# Mutating a minibinder against the ascorbate-specific PTS system EIIA component

Target, the ascorbate-specific PTS system EIIA component: MLSTYLENTIQLKETVSNWEESIRIAAKPLLNHGNINESYIQDMIGNVHEFGSYIVIIPGVAMPHAQNKGGVNANGVSLLKLEEPVVYPEEKAVTVIIVLAATDSDGHLDLIADLSSVLGDEEIKNSLEQATSKDDILSLIRRAE

Starting binder: NMTPKAGAYIIMIQIAANMIGKNPYKARRDLYDLRRQIREEDIPEEDRRDALRRVEREIRRVERVIRAQQ

All structures and effects on binding here were computed, and none has been tested experimentally.

## 1. I15G

I15G was predicted to reduce binding sharply relative to the starting design, which was the current lead. I15, in the binder's first helix, had packed against target I57, I58, S116 and L119, and the variant had no reliable bound model. Glycine probably left this largely hydrophobic patch uncovered and may also have loosened the helix.

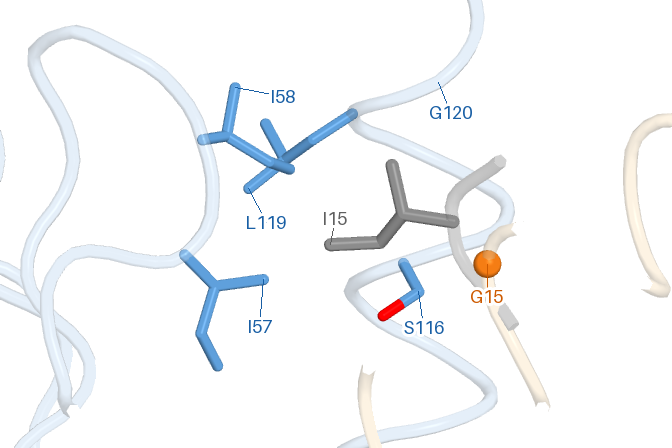
I15G near target I57, I58, S116 and L119, with the old side chain gray, the new one orange and target residues blue. Each close-up shows one of several predicted models, with close polar atoms joined by dashes; the text counts only contacts that most of the models share.

## 2. A8L

The binder bearing A8L was predicted to stick far worse than the current lead. A8, also in the first helix, had rested against target Y54. With leucine, the binder could not be placed confidently, which suggests there was too little room for a bigger side chain.

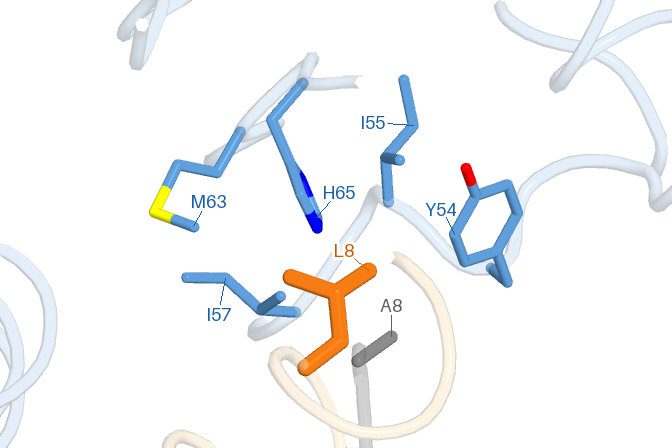
A8L beside target Y54, I57, M63 and H65.

## 3. M12L

Bearing M12L, the binder was expected to bind less strongly. M12 had packed against target I57, and the variant yielded no dependable complex. Both residues are hydrophobic, so methionine's flexible, unbranched shape may have been what mattered.

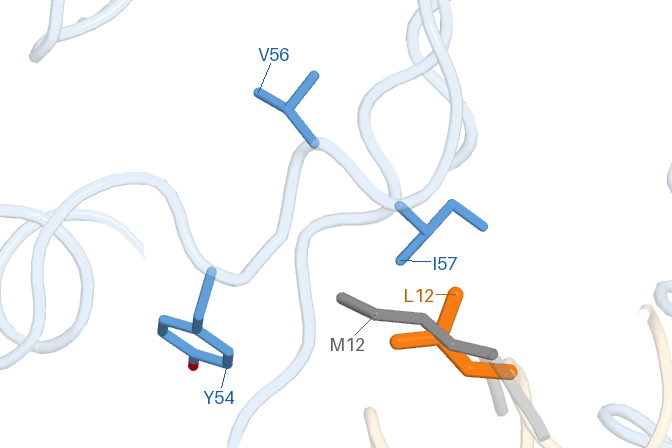
M12L near target Y54, V56 and I57.

## 4. Q14E

Predicted binding strength for Q14E seemed level with the current lead. Glutamate touched target S116 just as the similarly shaped glutamine had, and binder N18 picked up a contact with target S117. The added charge was apparently tolerated, but it was not kept.

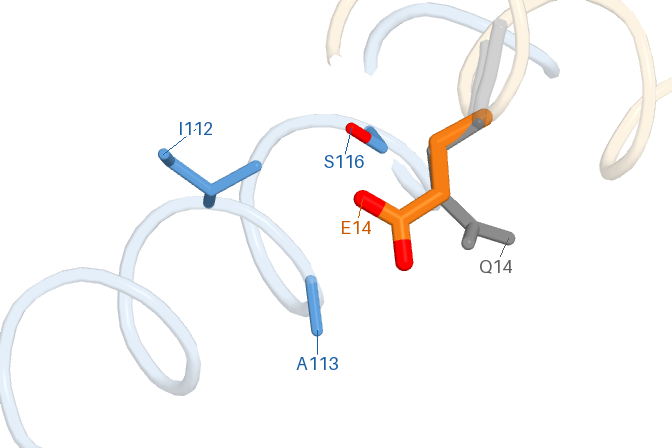
Q14E alongside target I112, A113 and S116.

## 5. E40S

With E40S in place, computed binding stayed about level. This position in the binder's second helix had no consistent contact with the target before or after, which probably explains the indifference. E40 stayed.

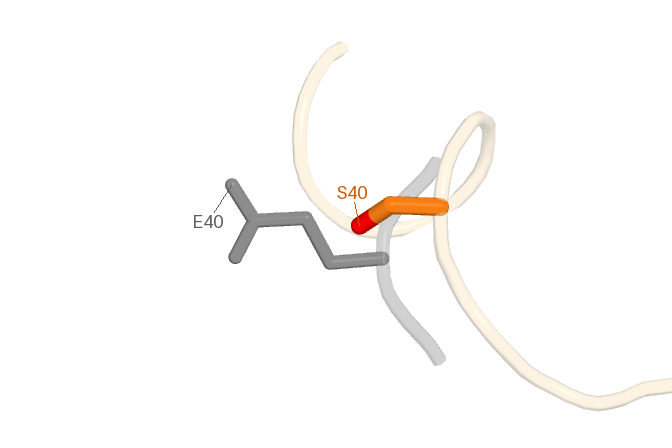
E40S, with no target residue close enough to draw.

## 6. K22E

What K22E did to predicted binding was cut it sharply. Binder K22 had formed a salt bridge with target D121, and the variant had no trustworthy bound arrangement. Reversing the charge probably turned attraction into repulsion along the target's acidic stretch of D121, E122 and E123.

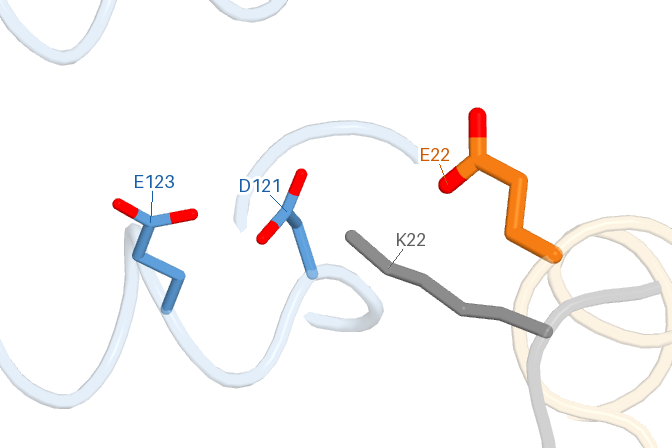
K22E near target D121 and E123.

## 7. K5T

The binder bearing K5T was modeled as sticking worse than the current lead. K5, early in the first helix, had packed against target F51, and with threonine the binding mode became uncertain. Lysine's long aliphatic stem can lie along an aromatic ring, something a short, branched residue probably did less well.

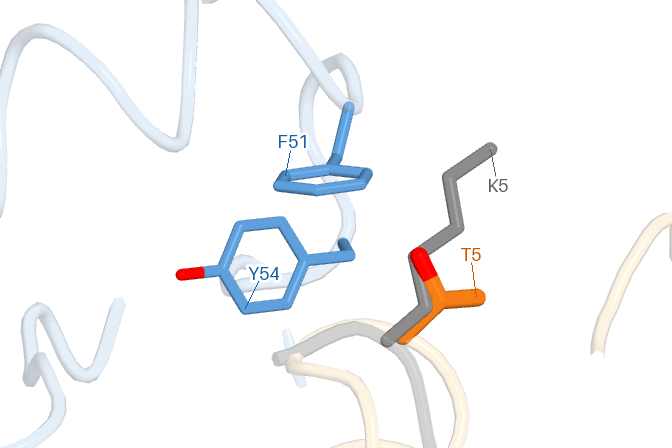
K5T beside target F51 and Y54.

## 8. N18K

Bearing N18K, the binder was predicted to bind more strongly, and this variant became the current lead. N18 had hydrogen bonded to the backbone of target S116, whereas lysine packed along S116, S117 and G120. Broader coverage of that target helix and a positive charge near the acidic stretch may have outweighed the lost hydrogen bond.

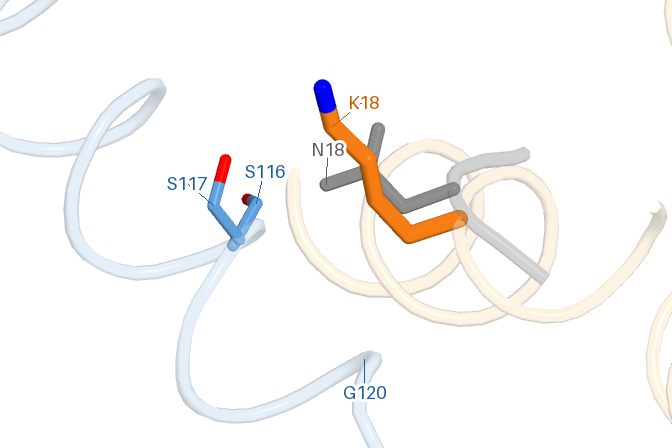
N18K with target S116, S117 and G120.

## 9. Q14R

Computed binding strength for Q14R looked about the same as for the current lead, so it was not adopted. Glutamine had only grazed target I112 and S116, while arginine reached target A113. With both charges tolerated, binder position 14 looked peripheral.

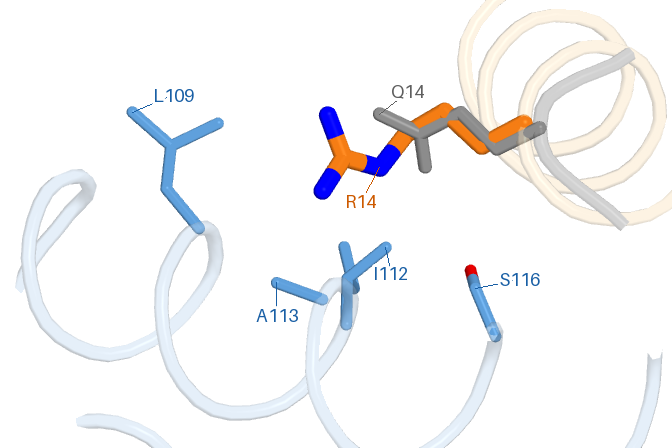
Q14R near target L109, I112, A113 and S116.

## 10. I11A

With I11A in place, predicted binding rose substantially, making N18K+I11A the current lead. In the middle of the binder's contact face, isoleucine had packed against target I57, M63 and I112, and alanine kept the first two.

Elsewhere, binder M2 gained a backbone hydrogen bond to target S105 and packing against H108 and L109. Binder P4 lost its contact with target F51, and the salt bridge from binder K22 to target D121 disappeared. My reading is that isoleucine had propped the helix up, and trimming it let the binder settle with its N-terminus against the target.

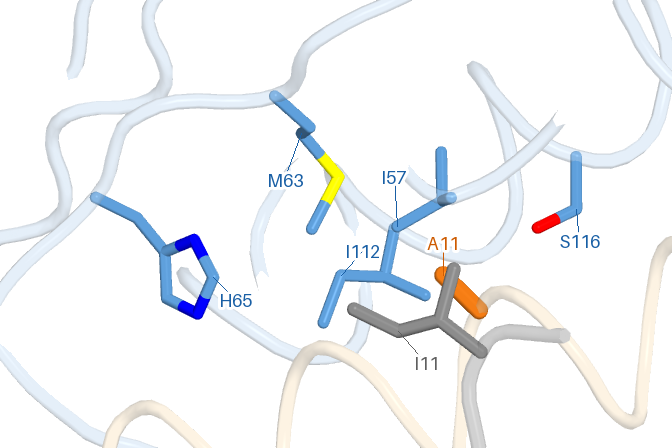
I11A among target I57, M63, H65 and I112.

## 11. N1D

What N1D did to modeled binding was essentially nothing, and N1 stayed. Both residues at the tip of the binder's N-terminal loop made a backbone hydrogen bond to target Q67 and hydrogen bonded to target S105. Aspartate added packing on Q67 and a bond to the S105 backbone, without evident benefit.

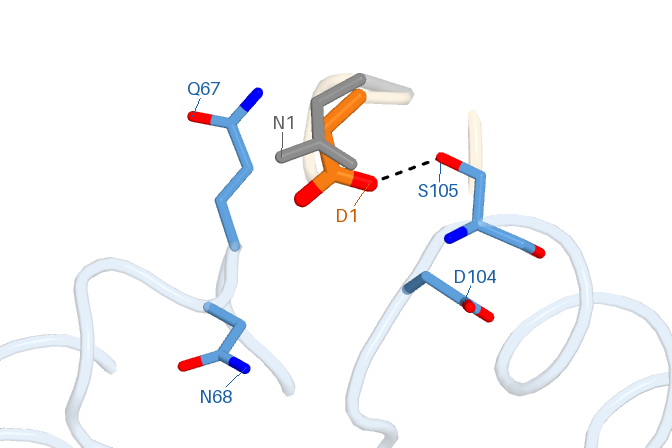
N1D near target Q67, N68, D104 and S105.

## 12. K18E

The binder bearing K18E was expected to stick far worse than the current lead. Glutamate touched target S117 and G120 just as lysine had, so the contacts did not explain the drop. Charge plausibly did: near the target's acidic stretch, positive lysine had beaten neutral asparagine, and negative glutamate now fell well behind lysine.

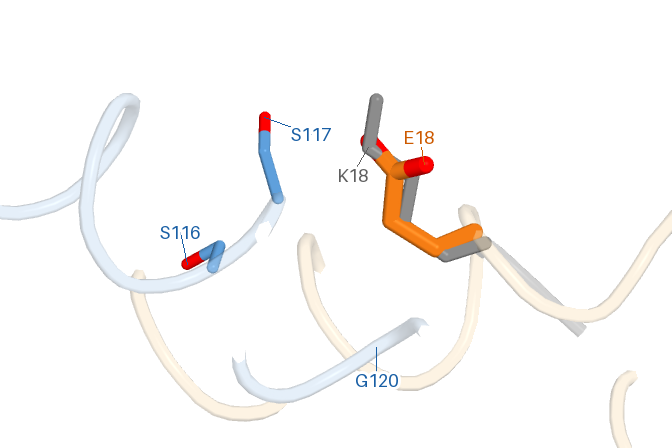
K18E alongside target S116, S117 and G120.

## 13. P4I

Bearing P4I, the binder was predicted to bind much less strongly. Proline, at the start of the first helix, had packed against target N47, Y54 and Q67, with a backbone hydrogen bond to target H65. Isoleucine kept that bond and the N47 and Y54 contacts, but traded Q67 for packing on H65 and A66. Proline's compact, rigid ring may have fitted better and helped set the backbone where the helix begins.

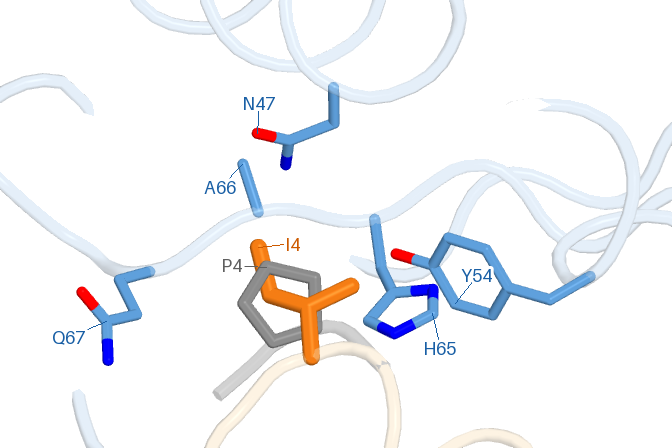
P4I among target N47, Y54, H65, A66 and Q67.

## 14. K5N

Predicted binding strength for K5N came out far lower than for the current lead. Lysine by then packed against both target F51 and Y54. Asparagine reached only F51, and binder P4 also lost touch with target Q67. As with threonine, a short polar residue seemed a poor substitute for lysine's long stem.

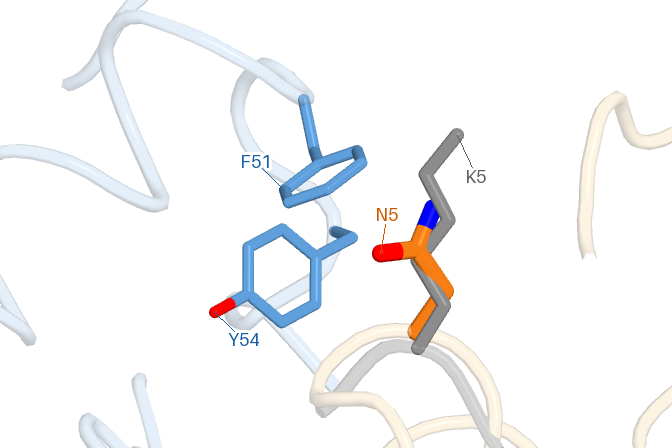
K5N beside target F51 and Y54.

## 15. G7I

With G7I in place, computed binding rose, and N18K+I11A+G7I became the current lead. Glycine had only brushed target M63, H65 and I112, whereas isoleucine packed against H65 and H108. Binder A11 gained a contact with target I112 and binder K18 with S116, while binder M2 lost H108. Isoleucine probably filled an empty space, and replacing glycine may also have steadied the helix.

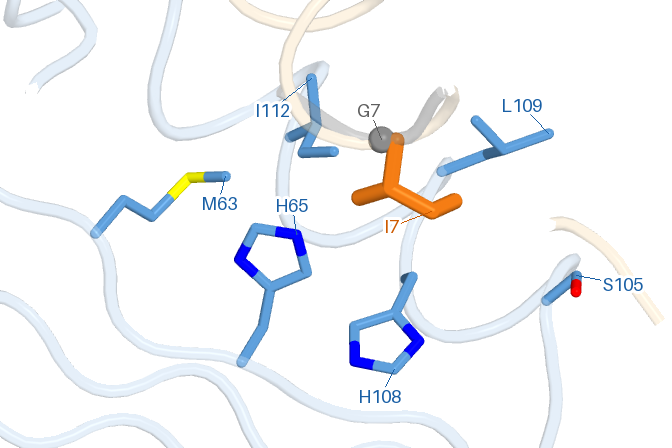
G7I among target M63, H65, H108 and I112.

## 16. M2L

M2L made essentially no difference to predicted binding and was not carried forward. Leucine kept methionine's backbone hydrogen bonds to target Q67 and S105 and its packing against target L109, adding a contact with S105. Either hydrophobic side chain seemed adequate in this binder loop.

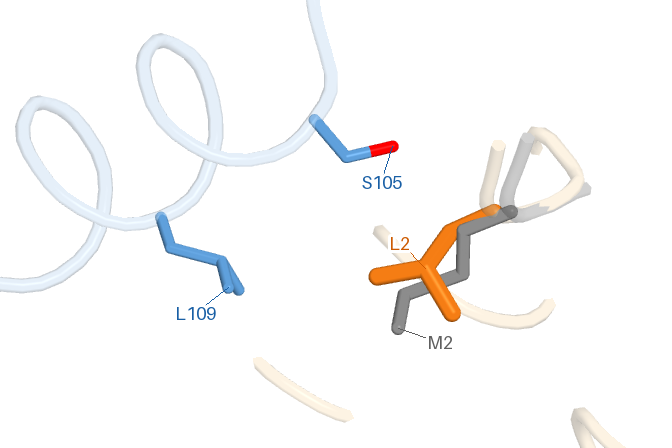
M2L next to target S105 and L109.

## 17. I15M

The binder bearing I15M was predicted to stick worse than the current lead, so I15 stayed. Methionine touched the same target residues, I57, I58, S116 and L119, leaving the loss unexplained by contacts alone. Together with the glycine result, this suggests the patch preferred isoleucine's firm, branched bulk to an absent or more flexible side chain.

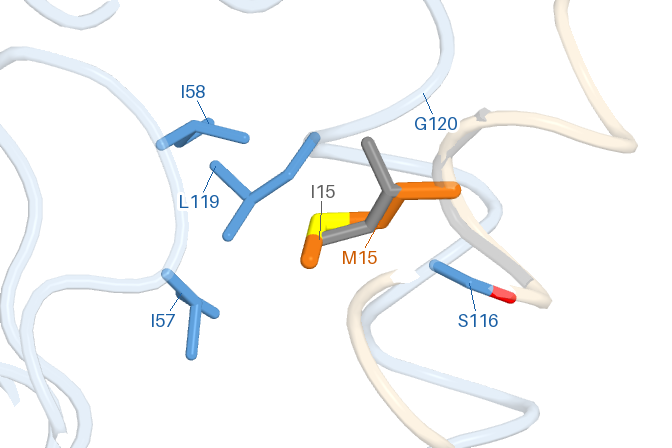
I15M near target I57, I58, S116 and L119.

## What this target wants from a binder

The best design carried G7I+I11A+N18K. It had a confidently modeled interface and was predicted to bind far better than the starting binder.

Final binder: NMTPKAIAYIAMIQIAAKMIGKNPYKARRDLYDLRRQIREEDIPEEDRRDALRRVEREIRRVERVIRAQQ

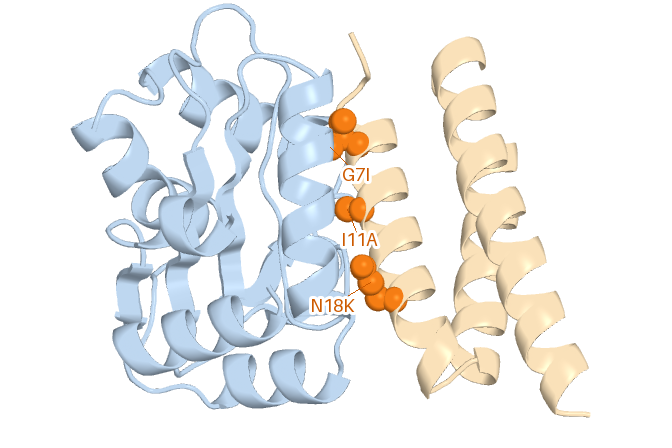
The whole final complex, with the target pale blue, the binder pale orange and side chains that differ from the start as orange spheres.

The predictions favor an interface carried by the binder's first helix and N-terminal loop, with side-chain size matched to each spot. Binder I7 supplies bulk against target H65 and H108, while small alanines suit position 8 against Y54 and position 11 against M63 and I112. Binder M12 against target I57 and I15 against I57, I58, S116 and L119 cover the hydrophobic surface, where even conservative swaps lowered predicted binding.

At the N-terminal end, the models favor proline at binder position 4 and lysine's long side chain at 5, across target F51 and Y54. Positions 1 and 2 hydrogen bond to target Q67 and S105 and accepted similar residues. At the other end they favor lysine at binder position 18, near the target's acidic stretch. Positions 14 and 40 were indifferent to the changes tried.

The predictions argue against extra bulk at binder position 8, isoleucine at 4 or 11, short polar residues at 5, glycine at 15, and glutamate at 18 or 22. The warning at 22 comes from the starting design, since that salt bridge was absent from the final model.